The target is a capsid protein from Bacteroidota: MKYIPSIAFEEMSGSAKGVTAAKVKSRKYIRNRGYGGSTRTSYQASVKAVFKQLSQAWKGLTNAQILAWNAAANTAEGRSVLGTKSKISGCNLFMRLNYWVVYCGGSIMTAVPTLSGIEAPADATVVLSSSAMTFQLADIPSDVTNLKLIIQASEPQGNGITRAYSKAAAFGDPLTPVTTAIDIKSDYDEKCGAPSAGYPKVFFRYFYVNTATGEKSGEKMASAVLSA

The starting binder is a nanobody, numbered sequentially along its chain: QVQLVESGGGMVQPGGSLRLSCAASGFFLLFLRASWVRRAPGKGPEWVSTIGRRKGDTSYADSVKGRFTISRDNAKNTLYLQMNSLKPEDTALYYCTADSGTDYRYPIEEFEYWGQGTQVTVSS

A model of the two together, with the target as the first chain:
């Protein structure tokens, strides 16, 4: 509870929210019998290990560094640098920014970076067919040097579902922002299985991350329905 | 404070086995492409094997296929190379590497992080 920051919870809960509590137990059983279960369990354990190691890195900071992070966290309370407006500790700020830096392949920052915020991505169009799942941004910033696009998706949902953005979880790797269509079907199907006539809807959350500072933009949402 | 630290090297007779380990700190192998590269005496660097980020797709140089196995323990943030059926030509300094590039090609010049290496010597 206290040792799982909200970022880690979003990653883990997105992976689990495709099922009810009873289905989660049944799905864990099925995964152990070879339906992708070992891969999912390993990923959740890997994410927990990342946060454990980030927590250890925090404990290894100097008193001057801890004071700097605490001071930065007090300032960040009135800013949307983390996509929220709640008060946070220096440890929470450290964990949140560093998670996104390492998620994008960077190294842990011990010094507080310069925080300037990031605007949310433009609107995206997702086209979903039996052969393709294409994601296309309407626009991108003129300078994308330190930006990555993160796309999160729900498992395929039934026709009666109107919203499942809270079930979206990471799949694939962070992407360089482009305005051309990106085919994400292979990575999506491997993680979630292909949409079908019985489960034709997919719900997306997407946002930018600054790879130098770990700042996360506001989230945008998109959805698609499998076309015939 | 980024580090890659190799271990498990040593002397072994032809036909023997060794397991190399590479502990990462300061970043996470879960989110990176990771590779083994070796440098034999008097030769340039030779790519040995790569494991992709997250998915863990593996690839190998032809000279080691079927004998070497790359793997990664993301919870321990550690890369491994299991080397079986070792030959005298496998004698080299073995380096652990990591980078954030795509897995389309393996140009050694683009590998970002390098360990100091661990020596493997295969001799009778």
């Amino acid at each position: 509870m206290k040792y799982i920051p909200s970022i880690a919870f979003e990653e883990m809960s997105g992976s689990a929210k495709g099922v009810t509590a009873a289905k989660v137990k049944s799905r864990k059983y099925i995964r152990n019998r070879g339906y992708g279960g070992s891969t999912r369990t390993s990923y959740q354990a890997s994410v927990k290990a990342v946060f454990k190691q980030l927590s250890q890195a925090w404990k290894g900071l100097t008193n001057a560094q801890i004071l700097a992070w605490n001071a930065a966290a007090n300032t960040a309370e009135g800013r949307s640098v983390l996509g929220t407006k709640s008060k946070i500790s220096g440890c929470n700020l450290f964990m949140r920014l560093n998670y996104w830096v390492v998620y994008c392949g960077g190294s842990i920052m011990t010094a507080v970076p310069t925080l300037s915020g990031i605007e949310a991505p433009a609107d995206a169009t997702v086209v979903l067919s039996s052969s393709a799942m294409t994601f296309q941004l309407a626009d991108i910033p003129s300078d994308v040097t330190n930006l990555k696009l993160i796309i999160q998706a729900s498992e395929p949902q039934g026709n009666g579902i109107t919203r499942a953005y809270s079930k979206a979880a990471a799949f694939g790797d962070p992407l360089t922002p482009v305005t051309t269509a990106i085919d994400i079907k292979s990575d999506y199907d491997e993680k979630c299985g292909a949409p079908s006539a019985g489960y034709p809807k997919v719900f997306f959350r997407y946002f930018y991350v600054n790879t130098a500072t770990g700042e996360k933009s506001g989230e945008k949402m998109a959805s698609a329905v499998l076309s015939a | 404070q980024v580090q890659l630290v190799e271990s498990g090297g040593g002397m072994v007779q032809p036909g023997g086995s060794l397991r190399l380990s590479c502990a990462a700190s300061g970043f996470f192998l879960l989110f990176l492409r990771a590779s083994w590269v070796r440098r034999a005496p008097g030769k340039g660097p030779e790519w040995v094997s790569t494991i992709g980020r997250r998915k863990g797709d593996t690839s190998y140089a032809d000279s080691v296929k079927g004998r070497f196995t790359i793997s990664r323990d993301n919870a321990k943030n550690t890369l491994y190379l299991q080397m079986n059926s070792l030959k005298p030509e496998d004698t080299a300094l073995y380096y652990c590497t990591a980078d954030s590039g795509t897995d389309y090609r393996y140009p050694i010049e683009e590998f970002e992080y390098w360990g100091q290496g661990t020596q493997v010597t295969v001799s009778s």

All structures and effects on binding described here come from computation, not from experiment.

The first trial introduces E112Q in CDR3, and with it in the sequence, affinity is predicted to be higher. Glu112 has no stable contact with the target, whereas Gln112 grazes target Gly105. Elsewhere, binder Val2 settles against target Ser107, binder Phe31 reaches target Tyr99, and binder Tyr113 hydrogen-bonds to the backbone of target Gly105. Removing the charge may let the binder sit closer to this uncharged loop. The variant becomes the parent, the design on which further mutations are made.

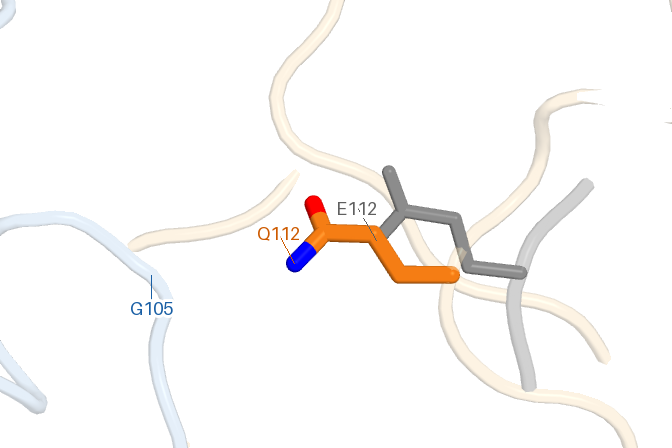
E112Q beside target Gly105, with the old side chain in gray, the new one in orange and the target in blue. These views use one predicted model apiece and draw its polar contacts as dashes; a bond that most other predictions lack is treated as absent in the text.

With F31H in CDR1, the binder likely ranks far below the parent. Phe31 lies against target Val50, Tyr99, Val102 and Tyr103, a hydrophobic patch on the helices, while the histidine variant cannot be placed reliably on the target. The smaller, more polar ring probably suits this patch poorly.

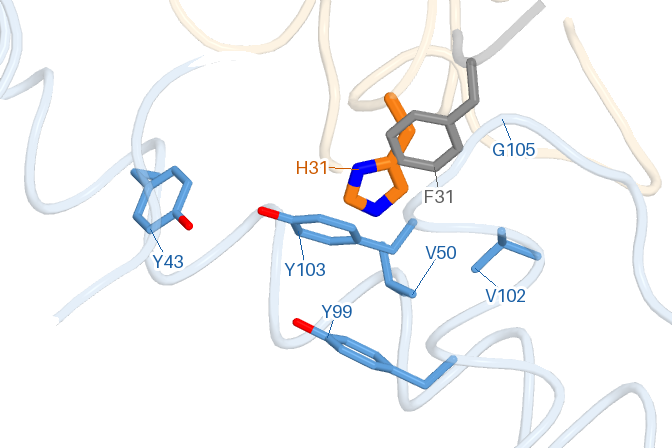
F31H among target Val50, Tyr99, Val102 and Tyr103.

Once F28M is introduced in CDR1, the modelled interaction weakens. Met28 retains the phenylalanine's contacts with target Val50, Gln53 and Val102 and adds Ala49, but gives up Ile108. Binder Val2, Leu30 and Phe31 also lose packing, although binder Arg54 gains a hydrogen bond to the backbone of target Tyr103. A flexible chain may brace CDR1 less well than a rigid ring.

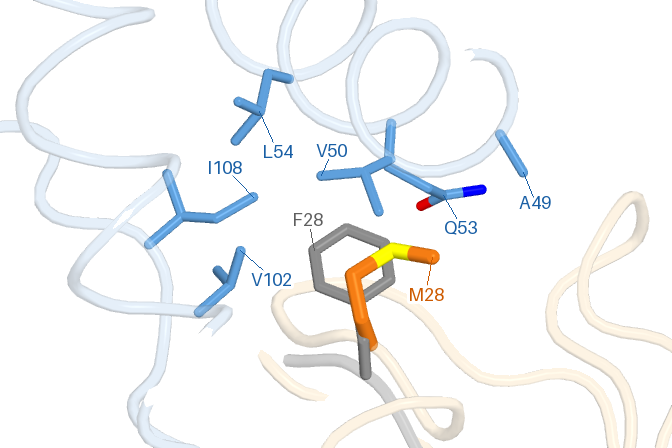
F28M with target Ala49, Val50, Gln53, Val102 and Ile108.

Predicted affinity after G52L in CDR2 and S100T in CDR3 is improved. Position 52 makes no lasting target contact in either form. Ser100 only brushes target Cys104 and Gly105, whereas Thr100, with its extra methyl, rests on Gly105. Binder Arg53 gains a hydrogen bond to the backbone of target Tyr103 and contact with Pro174, while binder Arg54 trades a salt bridge to target Asp173 for packing on Tyr43. Neither mutation can be credited alone, and both are carried forward.

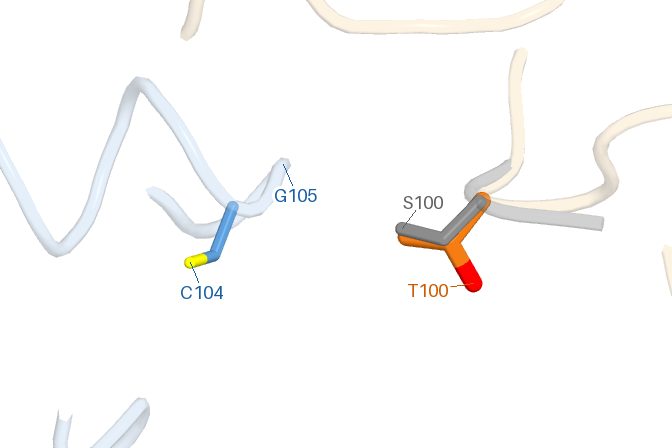
S100T beside target Cys104 and Gly105.

As a result of L32H in CDR1 and R54V in CDR2, computed affinity decreases sharply. His32 keeps the leucine's contact with target Gly105 and adds a hydrogen bond to its backbone. Val54 still meets target Tyr43 but cannot form the arginine's hydrogen bonds to Tyr103 and the Gly172 backbone. The binder shifts, bringing its Asn74 to target Ser46, and the loss cannot be divided between the two mutations.

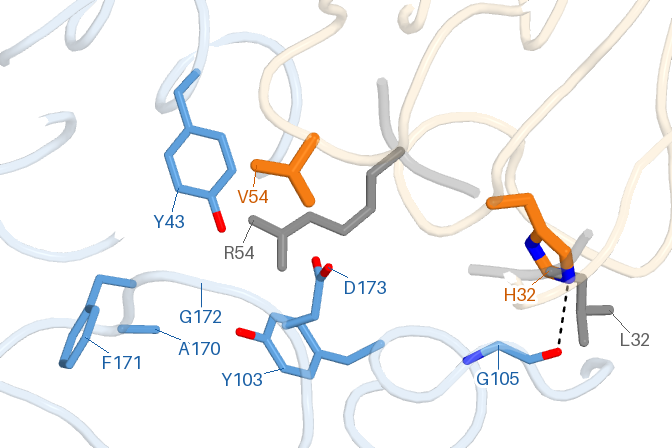
R54V and L32H with target Tyr43, Tyr103, Gly105 and Gly172.

Expected affinity after Y113H in CDR3 stands about level with that of the parent. Tyr113 at this stage only skims target Gly105, Gly106 and Ser107, and His113 has no persistent contact, so there appears to be little to lose. The parent keeps its tyrosine.

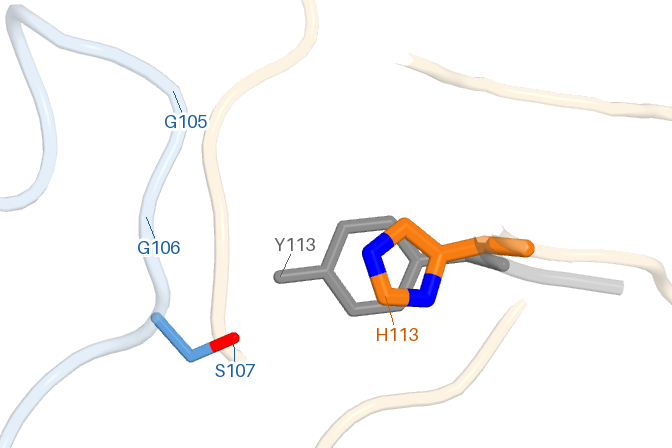
Y113H near target Gly105, Gly106 and Ser107.

Once F28H is in the sequence, affinity is predicted to be lower. Phe28 spans target Val50, Gln53, Leu54, Val102 and Ile108, of which His28 retains only Val50. The binder moves, and new hydrogen bonds from its Phe27 backbone to target Gln53 and from its Asn74 to target Ser46 do not compensate. Together with F28M, this suggests that the site favors a side chain that is both aromatic and hydrophobic.

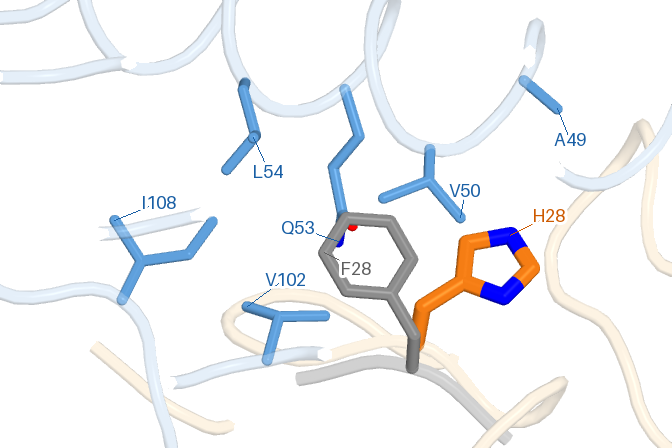
F28H with target Val50, Gln53, Leu54, Val102 and Ile108.

With L32R in CDR1 and D57T in CDR2, the design is expected to rank below the parent as a binder. Arg32 stays on target Gly105 and hydrogen-bonds to its backbone and to Ser107, while Thr57 removes a negative charge near target Glu190. Both changes look favorable locally, but the binder is repositioned, its Phe31 leaving target Tyr99 and its Arg54 leaving target Tyr43. The lost packing may outweigh the polar gains.

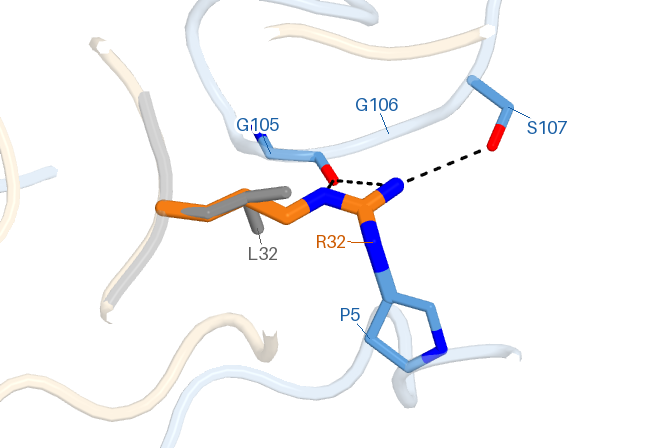
L32R near target Gly105, Gly106 and Ser107, with the parent superimposed on the new pose.

Once F31Q is introduced, the computed interaction weakens greatly. The packing of Phe31 on target Val50, Tyr99, Val102 and Tyr103 gives way to a complex with no dependable arrangement. Like histidine, a polar amide seems a poor substitute for the phenyl ring.

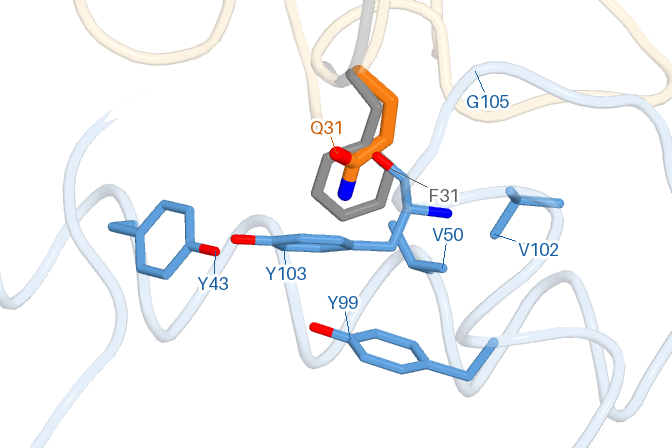
F31Q, overlaid on the parent's pose, among target Val50, Tyr99, Val102 and Tyr103.

Modelled affinity after F31M and the CDR3 mutation Y104N is much reduced. Met31 holds target Val102 and Tyr103 but not Val50 or Tyr99, and as the binder shifts, its Leu30 leaves target Tyr43. Binder position 104 has no stable contact before or after. The diminished packing at position 31 is thus the likelier cause, although this trial does not isolate it.

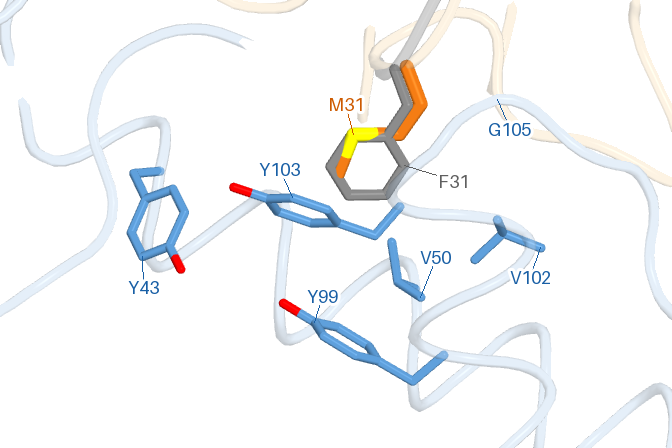
F31M with target Tyr43, Val50, Tyr99, Val102 and Tyr103.

Following R54L, predicted affinity roughly holds. Leu54 preserves contact with target Tyr43, forfeits the hydrogen bonds to Tyr103 and Gly172, and removes a positive charge near target Lys191. The binder moves, gaining a hydrogen bond from its Asn74 to target Ser46 and losing some packing through its Leu30 and Phe31. These effects may cancel, and the mutation is not retained. Arginine thus seems dispensable here, so the earlier L32H and R54V result may reflect His32 or valine specifically.

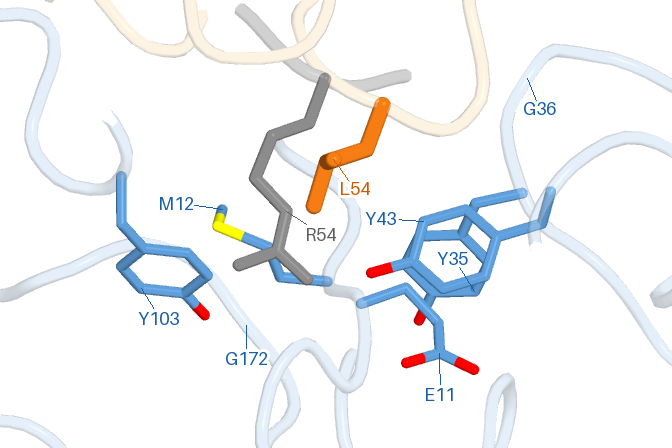
R54L with target Tyr43, Tyr103 and Gly172.

Computed affinity after Y106P in CDR3 stands above that of the parent. Neither residue steadily engages the target, and binder Arg54 loses its hydrogen bonds to target Tyr103 and Gly172, so the contacts do not explain the gain. Proline might stiffen the loop in a useful conformation. The mutation is carried forward.

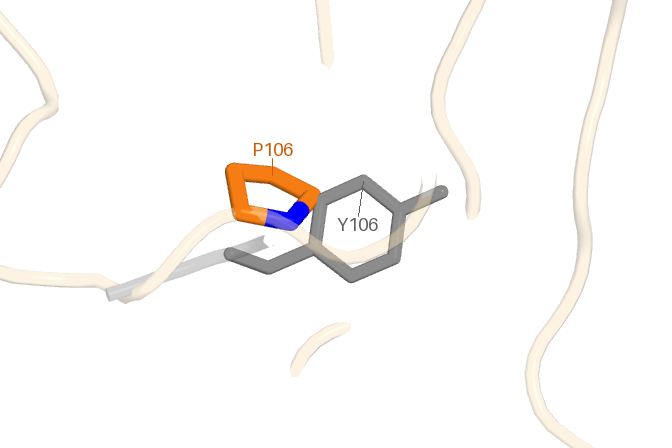
Y106P, with the parent superimposed on the new pose and no target residue near enough to be drawn.

Once K55N in CDR2 and P107R in CDR3 are in the sequence, affinity is expected to be higher. Asn55 remains against target Glu190 without the lysine's salt bridge, binder position 107 has no lasting contact either way, and binder Thr100 loses its packing on target Gly105. These changes offer no clear reason for the improvement, which belongs to the pair. Both mutations enter the parent.

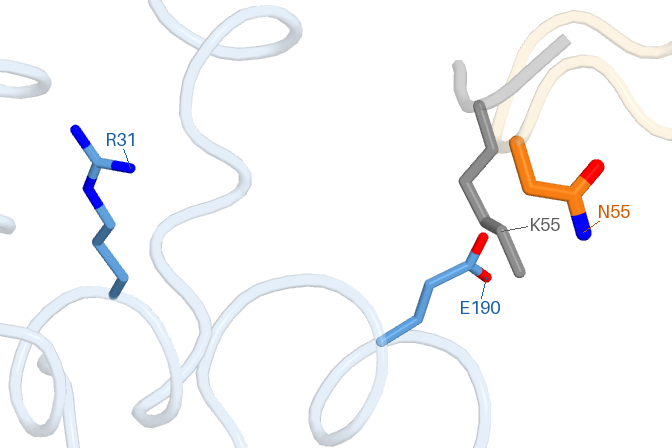
K55N with target Arg31 and Glu190.

With L32T and the CDR2 mutation R53L, the binder is predicted to rank far below the parent. No trustworthy binding mode emerges. In the parent, Leu32 covers target Gly105, while Arg53 forms a salt bridge with target Asp173, lies against Pro174 and hydrogen-bonds to the Tyr103 backbone. Leucine cannot supply those polar interactions and threonine offers less nonpolar surface, so either mutation could be responsible.

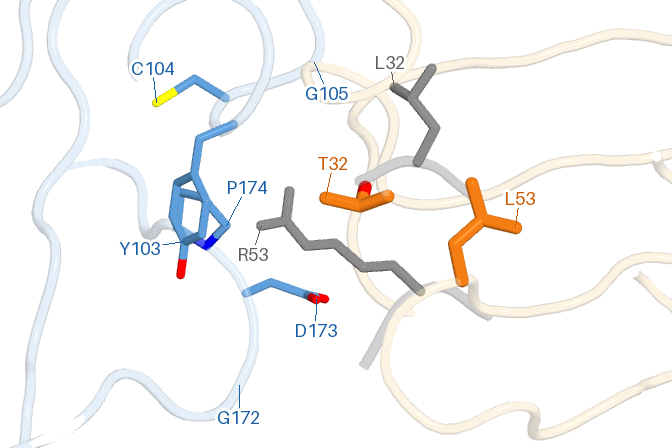
R53L and L32T, overlaid on the parent's pose, with target Tyr103, Gly105, Asp173 and Pro174.

Once G26V is introduced in CDR1, the modelled interaction weakens severely. The main-chain hydrogen bond between Gly26 and target Ile108 disappears, and Val26 makes only a glancing contact with target Gln53. In the displaced binder, Val2 and Phe27 leave target Ser107 and Leu30 leaves target Tyr43, although binder Thr100 and Tyr113 gain contacts. Glycine probably permits a close approach or backbone conformation that a branched side chain prevents.

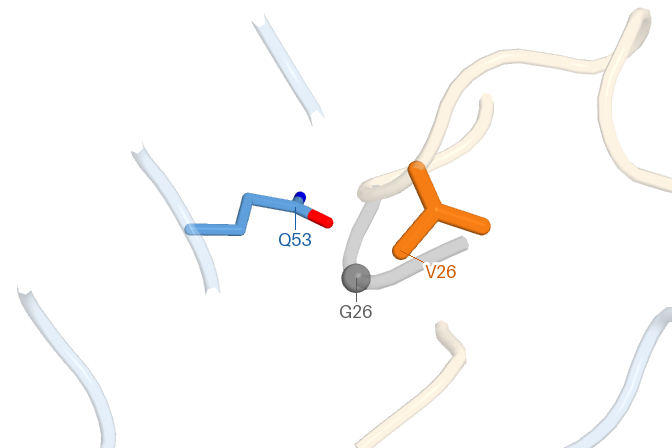
G26V near target Gln53, with the parent superimposed on the new pose.

Following T102S in CDR3, computed affinity essentially holds. Thr102 rests on target Asp173, which the smaller serine only just reaches, suggesting that the methyl group contributes little. The parent is kept.

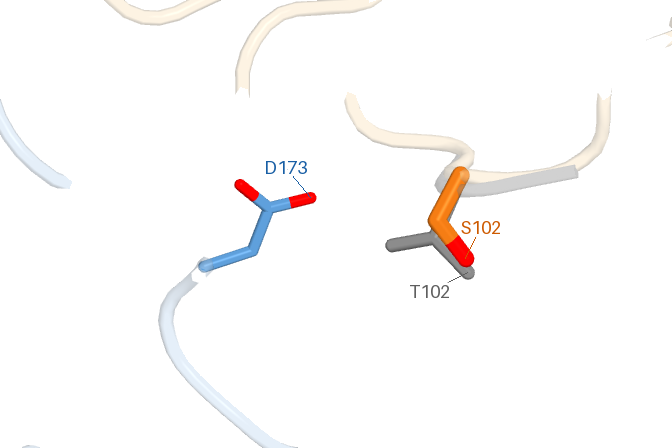
T102S beside target Asp173.

Predicted affinity after F27N and F31M, both in CDR1, stands far below that of the parent. Phe27 lies on target Ser107 and Phe31 occupies the hydrophobic helical patch, and without these rings the binder's placement is uncertain. The result agrees with the other substitutions of Phe31, but leaves the separate effect of F27N unknown.

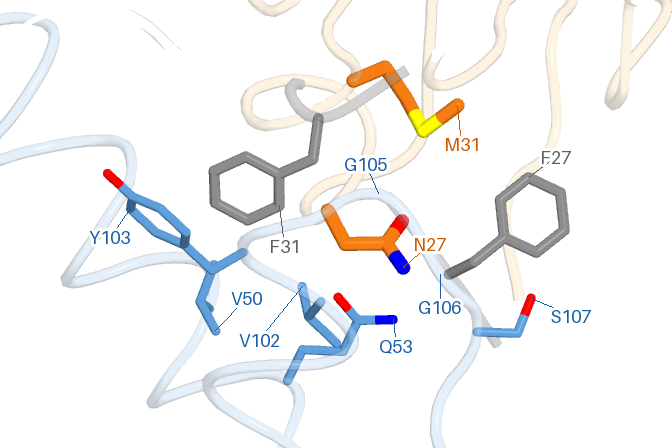
F31M and F27N with target Val50, Val102, Tyr103 and Ser107.

The best design overall carries G52L, K55N, S100T, Y106P, P107R and E112Q. It has a confidently modelled interface and ranks far above the starting binder in predicted binding.

Its sequence is: QVQLVESGGGMVQPGGSLRLSCAASGFFLLFLRASWVRRAPGKGPEWVSTILRRNGDTSYADSVKGRFTISRDNAKNTLYLQMNSLKPEDTALYYCTADTGTDYRPRIEEFQYWGQGTQVTVSS

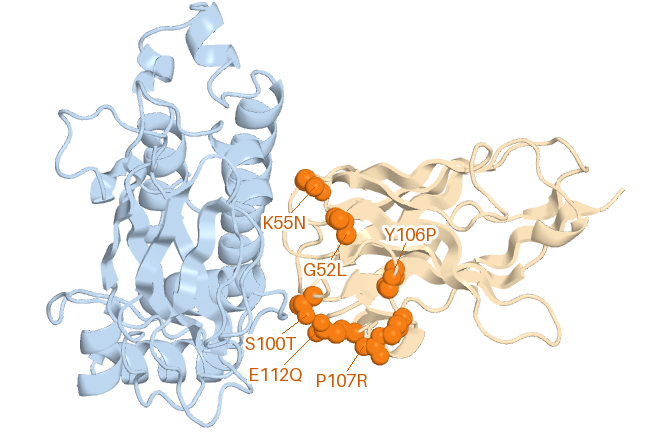
The final complex, with the target in pale blue, the binder in pale orange and the side chains that differ from the start as orange spheres.

The predictions favor a binder whose CDR1 carries the interface. Phe28 and Phe31 supply hydrophobic rings for the helical surface around target Val50 and Val102, with binder Leu30 alongside. Gly26 pairs its backbone with target Ile108, while binder Phe27 and Leu32 cover the adjoining target loop. In CDR2, the favored designs keep a positive Arg53 opposite target Asp173, although this residue, like Phe27 and Leu32, is varied only in combination. Binder positions 54, 102 and 113 tolerate leucine, serine and histidine respectively, and CDR3 fares better with a neutral glutamine at 112 and proline at 106. The predictions disfavor polar or flexible replacements for Phe28 and Phe31, a branched side chain at position 26, and new hydrogen bonds gained at the expense of hydrophobic packing.